The target is a BrnT family toxin from the Microgenomates group. Its binding site combines helical surfaces, an exposed strand and the adjoining loops.

Target sequence: MGGLDQFWQKQLVSIMGFDWNEANQTKNYFKHAVSWQEVEEIFANQPLLILPDQQHSKNEIRYYALGRTNQNKQLLIVFTIRQNLIRVISARNQNKKERQTYAKI

Starting antibody Fv: VH: EVQLQQSGAELVKPGASVKLSCTASGFTFTSYFVHWVKQRPEKGLEWIGRISTGSGDTKYDPKFQDKATITADTSSNTAYLQLSSLTSEDTAVYYCAGRGIFGLLYWGQGTTLTVSS VL: DIQMTQSPASLSASVGETVTITCRASGNIYDNLAWYQQKQGKSPQLLVYNADGLLDGVPSRFSGSGSGTQYSLKINSLQPEDFGSYYCQHSYGDIVTFGGGTKLEIK

The predicted pose of the binder on its target:
Amino acid sequence: MGGLDQFWQKQLVSIMGFDWNEANQTKNYFKHAVSWQEVEEIFANQPLLILPDQQHSKNEIRYYALGRTNQNKQLLIVFTIRQNLIRVISARNQNKKERQTYAKI
Amino acid sequence: EVQLQQSGAELVKPGASVKLSCTASGFTFTSYFVHWVKQRPEKGLEWIGRISTGSGDTKYDPKFQDKATITADTSSNTAYLQLSSLTSEDTAVYYCAGRGIFGLLYWGQGTTLTVSS
Amino acid sequence: DIQMTQSPASLSASVGETVTITCRASGNIYDNLAWYQQKQGKSPQLLVYNADGLLDGVPSRFSGSGSGTQYSLKINSLQPEDFGSYYCQHSYGDIVTFGGGTKLEIK
């Protein structure tokens, strides 16, 4: 599992569940045709690549996840950790560069 | 601290069904993955399947597709494993486990099931 | 689906010895491999994630390594508390697969 150094892995190793609310549970479906169930699937499937999002980590550390759904749909997920839970910020299909990165892991 | 508490030992007759439970505490999750694992005496670990407690979505190892049914009750934070048409081959310890990002992180204490005439 | 072949099935060793347990996957698993320890009468515990990451609290005498289809767990200078069973594990396509296990016993 490349790209995530040991410091960041240690921050995530104890995280298990998701923090959904009404707003973020449906947002990505209407915007990107990605359901919240599909988002959860990428965290259950391998391979899964997680990287820190240096550009957006001012107040909270944000992460990118590259993964796949049960139907082999390849997603990029932006998330943070709140109260020891995965809080999804956005989810969409991978672009060409992201798919190339994901294929190498 | 996350804890998974499993129901007590079961002694059942062949042909019956049993429903084992796994109750999570120490958090307020809206959704997480619970996995079930079988371990026969002096044998290794066999994955049965898993459920998303939020969506109810399940996945099973093909060997258990016709044996096991996994359900969850979000109001009680409890996942269940139902085993049908029990035989002596179902005698085992059954574990539930919570999936972390990198593996099966939190494990219940196990439930011993004995199928005996 | 990916099959995991773990060897040896059993291993006898003395306190202070170094041992190595291996897992072979039937296809490339890209370092998506975990190791679990199970002490007699207890639940399994995650030791190693992502092939070489140690969970907090795991002694540094444990180390994971490997890539592609071959992975290893090395235990340097065995201690009495290290005896028990060890399992490798890979998940792919939402299916979890354990290796057959290695029972590590006192010689």

Binder residues carry H: for the heavy chain or L: for the light chain, while target residues have no prefix. Numbering runs sequentially along each chain and follows no antibody scheme. Every structure and every verdict on binding here comes from computation, not measurement. Each round edits the working design, the best one so far.

What happens when H:S31P in CDR-H1 is paired with H:G54F in CDR-H2? The modelled interface deteriorates sharply, and no reliable pose emerges. H:S31 normally hydrogen bonds to E40 and pairs its backbone with that of F18, while H:G54 only grazes W36. Proline lacks both a hydroxyl and a backbone NH, and phenylalanine adds bulk, so either edit could be responsible.

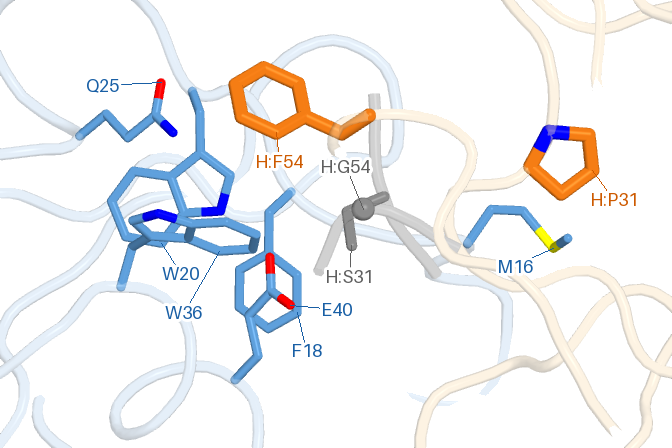
H:S31P and H:G54F near F18, W36 and E40, with old side chains gray, new ones orange and target residues blue. Dashes in these pictures mark polar contacts in a single prediction; some don't hold up in repeat predictions, and the text doesn't count them.

How does L:S91T in CDR-L3 fare? It is predicted to bind better and enters the working design. Serine hardly reaches Q46, whereas threonine hydrogen bonds to it through its backbone. H:T30 also gains a backbone bond with F18, although some other contacts lapse. The added methyl group may act indirectly, by adjusting the loop.

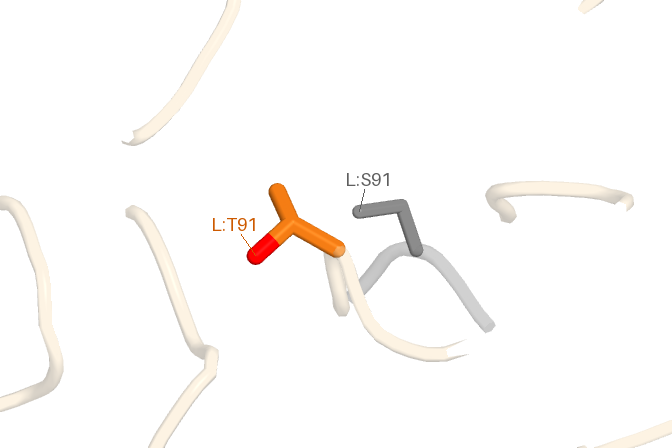
L:S91T, with the old binder overlaid on the new pose.

What does H:S31R do in CDR-H1? Predicted affinity decreases greatly, and the binder cannot be placed with confidence. Arginine might seem a natural partner for acidic E40, but the result suggests that serine's compact fit beside F18 and E40 matters more than opposite charge.

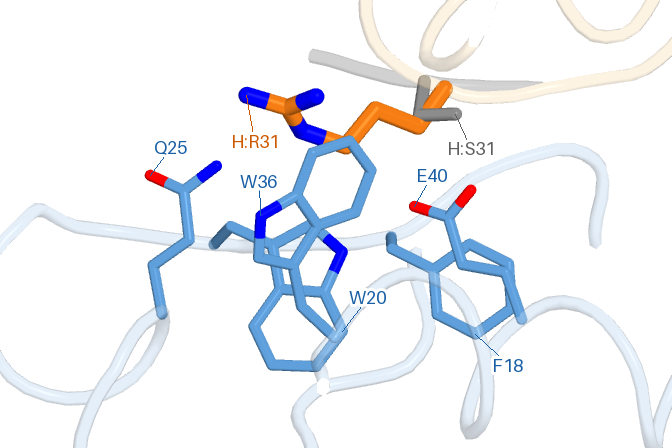
H:S31R beside F18, W20, W36 and E40.

What follows from H:F102R and H:Y106I, both in CDR-H3? Computed binding goes down. H:F102 lies against Q9, L12 and V13; arginine keeps V13 and hydrogen bonds to Q9 but gives up L12. Isoleucine at H:106 still touches M16, as tyrosine does. Losing aromatic surface is a plausible cost, though the edits cannot be separated.

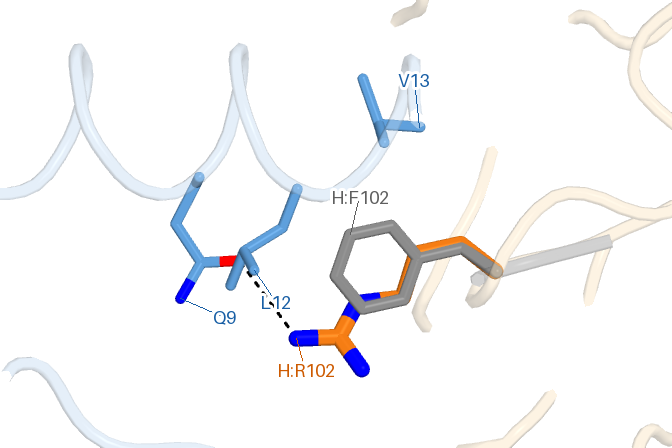
H:F102R with Q9, L12 and V13.

How does the framework edit L:Y49S turn out? The predicted effect is strongly negative, leaving no trustworthy pose. The tyrosine rests on the helical residues Q9 and V13, which serine is probably too short to cover. A framework residue can belong to the binding surface just as a CDR residue does.

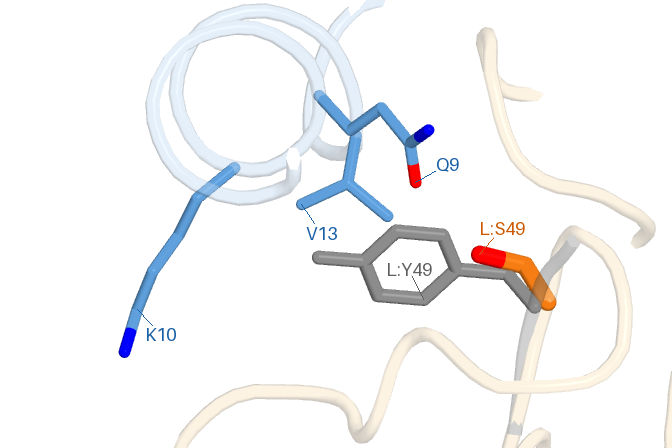
L:Y49S overlaid on the earlier pose, near Q9, K10 and V13.

What comes of adding a hydroxyl in CDR-H1 through H:F33Y? The variant is predicted to bind worse. Phenylalanine contacts F18, E40 and A44. Tyrosine hydrogen bonds to the E40 backbone but retains only the packing against A44, and the new bond apparently does not repay that loss.

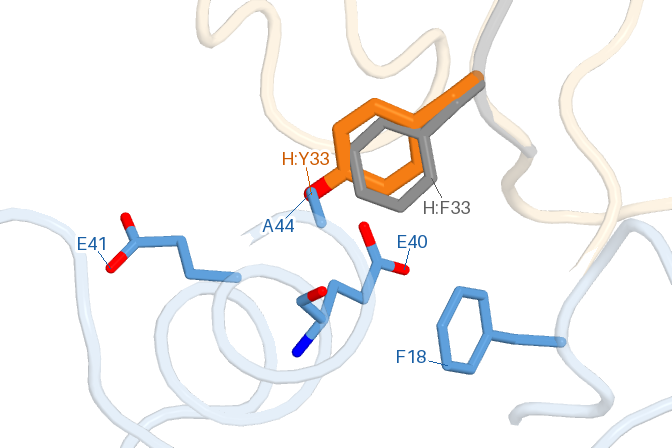
H:F33Y among F18, E40, E41 and A44.

What if H:S52I in CDR-H2 accompanies the reversion L:T91S? The modelled interface improves, and both edits are carried forward. H:52 trades a hydrogen bond to E40 for packing against E40, E41 and A44, while L:91 loses its bond to Q46. The working design now differs from the start only by H:S52I, which isolates its benefit. Even glutamates offer carbon atoms for a hydrophobic side chain to lean on.

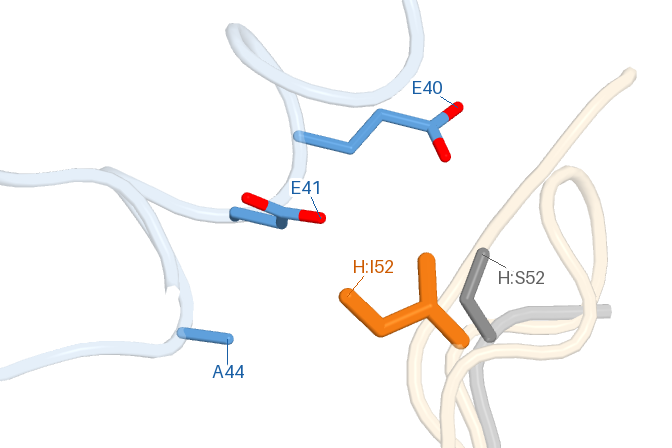
H:S52I with E40, E41 and A44.

Where does H:F102Y in CDR-H3 lead? Predicted affinity is essentially unchanged, so phenylalanine stays. Tyrosine loses a contact with M1 but still covers Q9, L12 and V13, suggesting that either ring serves this patch.

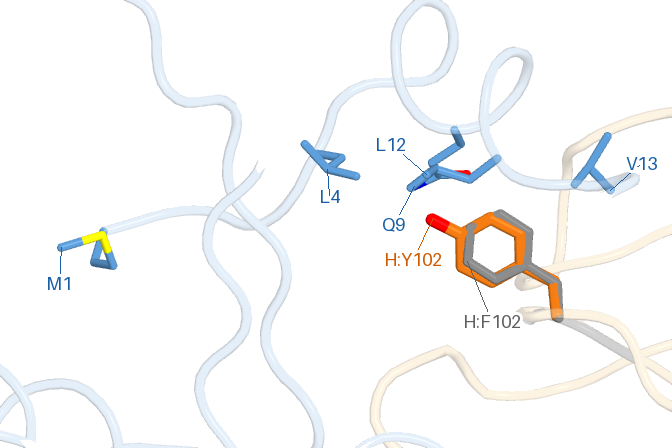
H:F102Y near M1, Q9, L12 and V13.

How does the design respond to H:Y32L in CDR-H1? Computed binding goes down steeply. Leucine touches M16 just as tyrosine does, so that contact alone does not explain it. Nearby, however, H:F29 leaves M16 and L85, and H:T30 loses a hydrogen bond to the F18 backbone. The ring may support the shape of the whole loop.

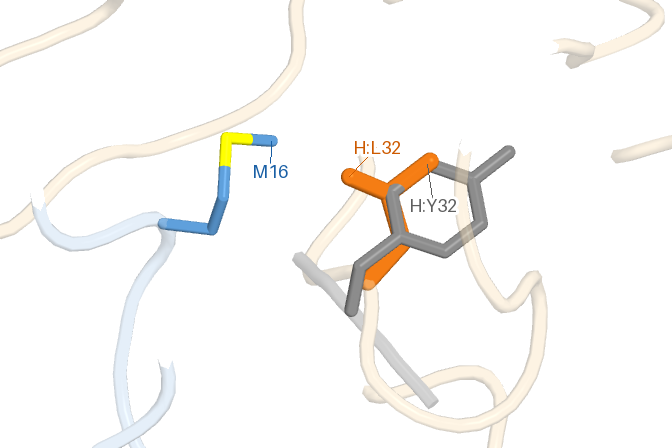
H:Y32L beside M16, with the old binder overlaid on the new pose.

What results from H:S55K in CDR-H2 plus H:F102S in CDR-H3? The pair is predicted to bind far worse, with no dependable pose. Serine removes the ring that covers M1, Q9, L12 and V13, while lysine replaces a small residue beside Q37 with a long, charged one. Either could do the damage.

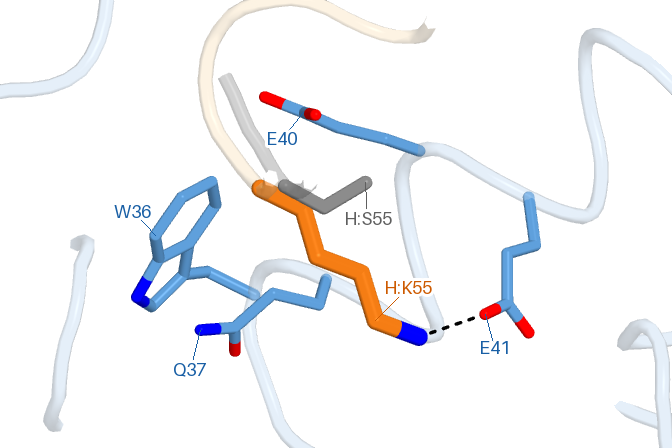
H:S55K near W36, Q37, E40 and E41.

And H:S55Y together with L:D52S in CDR-L2? Predicted affinity decreases sharply. Tyrosine adds W36 to the existing Q37 contact, but L:52 loses its hydrogen bond to Q6. H:I52 also slips from E40, and H:T30 from the W20 backbone. The bulkier residue may displace its neighbours, though neither edit is tested alone.

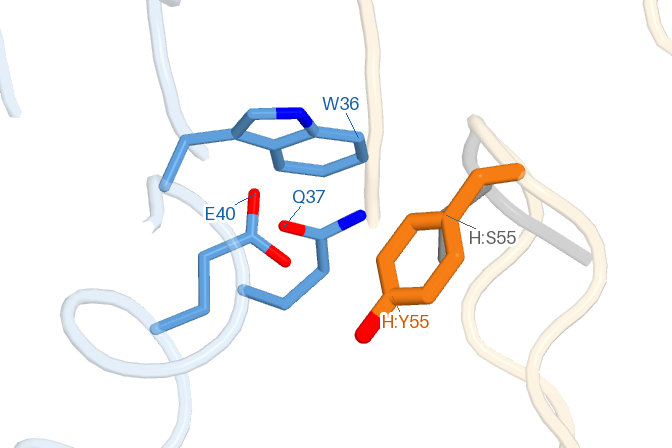
H:S55Y with W36, Q37 and E40, the old binder overlaid on the new pose.

What is the effect of H:R99G in CDR-H3 with L:D52N in CDR-L2? Computed binding goes up, and both join the working design. Glycine gives up arginine's hydrogen bond to the F43 backbone and merely brushes I15 and M16, while L:N52 bonds to Q6 through its backbone. H:F33 leaves A44, settles against M16 and G17, and pairs its backbone with that of M16. Removing the arginine may let CDR-H1 approach the strand, but the credit belongs to the pair.

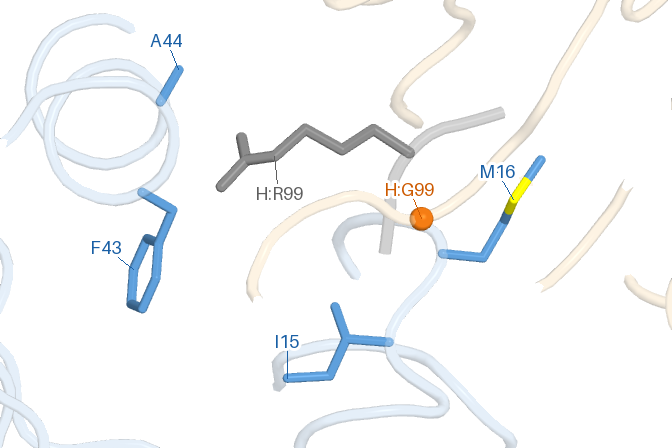
H:R99G among I15, M16, F43 and A44.

How does H:S31R behave alongside L:D94W in CDR-L3? The modelled interface deteriorates greatly. Arginine keeps the backbone pairing with F18 and reaches W20 and W36, but serine's bond to E40 disappears. Tryptophan exchanges a salt bridge with R68 for contact with A44. Both polar losses may count, although the earlier H:S31R round suggests that this edit could suffice.

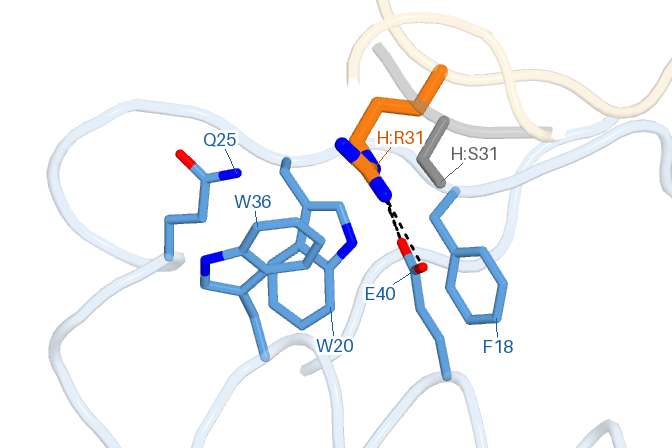
H:S31R near F18, W20, W36 and E40.

What happens when H:I52G is combined with H:F102Y? Predicted affinity decreases markedly, and the pose shifts. Glycine holds no lasting contact where isoleucine meets E40, tyrosine leaves Q9 and V13 to lie on L4 and L12, and H:F33 lets go of M16. Since H:F102Y alone is neutral in an earlier design, the glycine is the likelier cause.

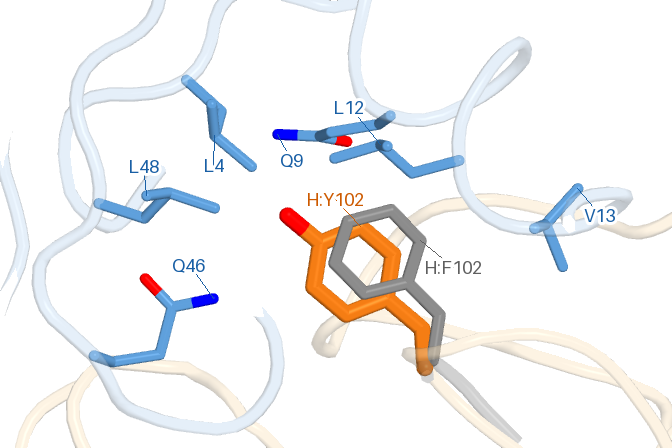
H:F102Y with L4, Q9, L12 and V13, the old binder overlaid on the new pose.

What about H:I52Y in CDR-H2? It is predicted to bind much worse, and no convincing pose is found. There are no reliable new contacts to interpret, but the ring may be too large for the space that isoleucine fills against E40.

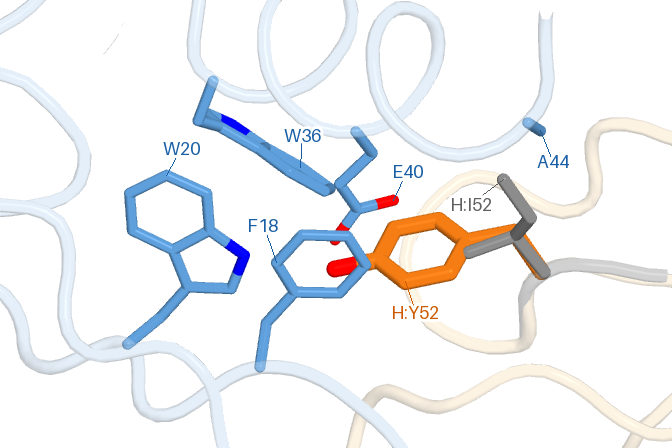
H:I52Y overlaid on the earlier pose, near F18, W36, E40 and A44.

How do H:T30S in CDR-H1 and H:R50L in CDR-H2 fare together? Computed binding holds about level, and neither is kept. Serine preserves threonine's hydrogen bonds to the F18 and W20 backbones, consistent with their shared hydroxyl doing the work. H:50 scarcely meets A44 as either residue.

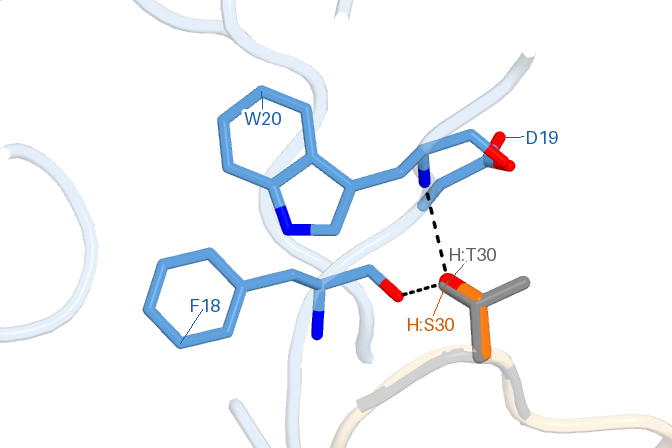
H:T30S beside F18, D19 and W20.

What does H:F33W do in company with H:I52Y? The predicted effect is heavily negative, and the pose is uncertain. Tryptophan might crowd the place where H:F33 meets M16, G17 and F18. However, H:I52Y is already very costly alone, so this round says little about tryptophan itself.

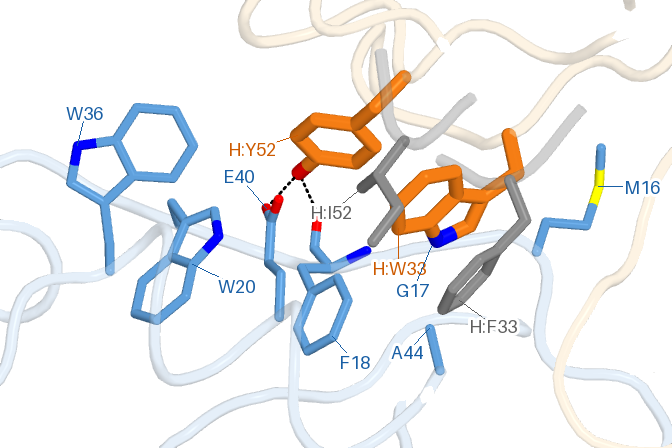
H:F33W and H:I52Y with M16, G17, F18 and E40.

Where do H:I52S and the CDR-H3 edit H:G99Q take the design? The modelled interface deteriorates. Serine replaces packing on E40 with a hydrogen bond, and glutamine bonds to the F43 backbone, which glycine does not. Yet H:F33 loses its packing and backbone pairing with M16. This resembles the arrangement with H:R99 and hints that a long side chain there keeps H:F33 off M16, though losing the isoleucine may also contribute.

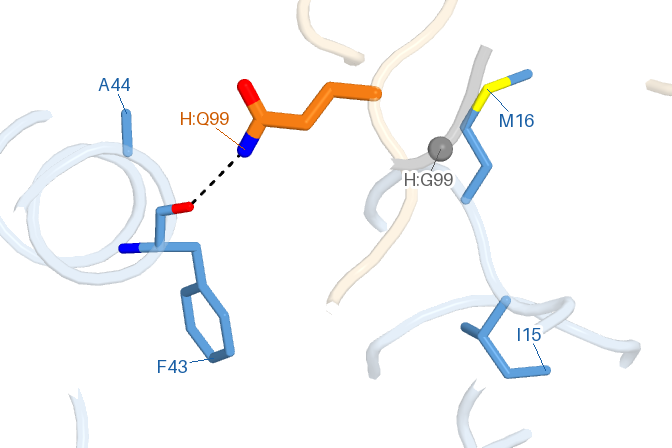
H:G99Q among I15, M16, F43 and A44.

The best design overall carries H:S52I, H:R99G and L:D52N, and is predicted to bind far better than the start.

Final sequence: VH: EVQLQQSGAELVKPGASVKLSCTASGFTFTSYFVHWVKQRPEKGLEWIGRIITGSGDTKYDPKFQDKATITADTSSNTAYLQLSSLTSEDTAVYYCAGGGIFGLLYWGQGTTLTVSS VL: DIQMTQSPASLSASVGETVTITCRASGNIYDNLAWYQQKQGKSPQLLVYNANGLLDGVPSRFSGSGSGTQYSLKINSLQPEDFGSYYCQHSYGDIVTFGGGTKLEIK

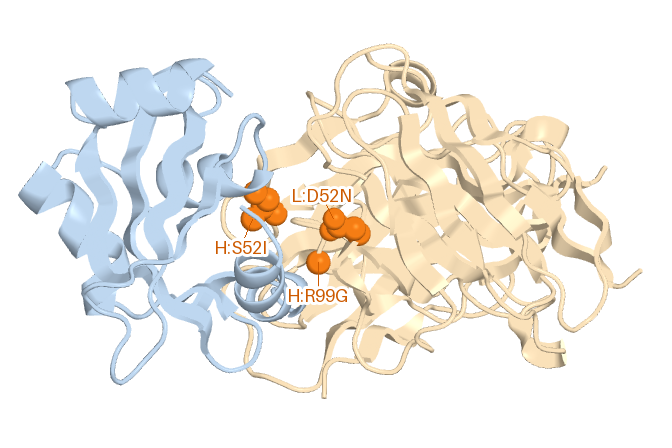
The whole final complex, with the target pale blue, the binder pale orange and side chains that differ from the start as orange spheres.

The predictions favor a binder that lays CDR-H1 along the target from M16 to W20. That means a small hydroxyl residue at H:30, serine at H:31 to reach E40, tyrosine at H:32 and phenylalanine at H:33. Against E40 they favor a medium hydrophobic side chain, isoleucine, at H:52. Glycine at H:99 with asparagine at L:52 is favored as a pair. The helical patch around Q9 and V13 suits aromatic rings: tyrosine at L:49, and phenylalanine or tyrosine at H:102. Keeping H:S55 small and the L:D94 salt bridge to R68 intact also looks prudent, though that evidence comes from combined edits.

The predictions argue against arginine at H:31, tyrosine or probably glycine at H:52, and removing the rings at H:32 or L:49. They also caution against gaining a hydrogen bond at the expense of established packing.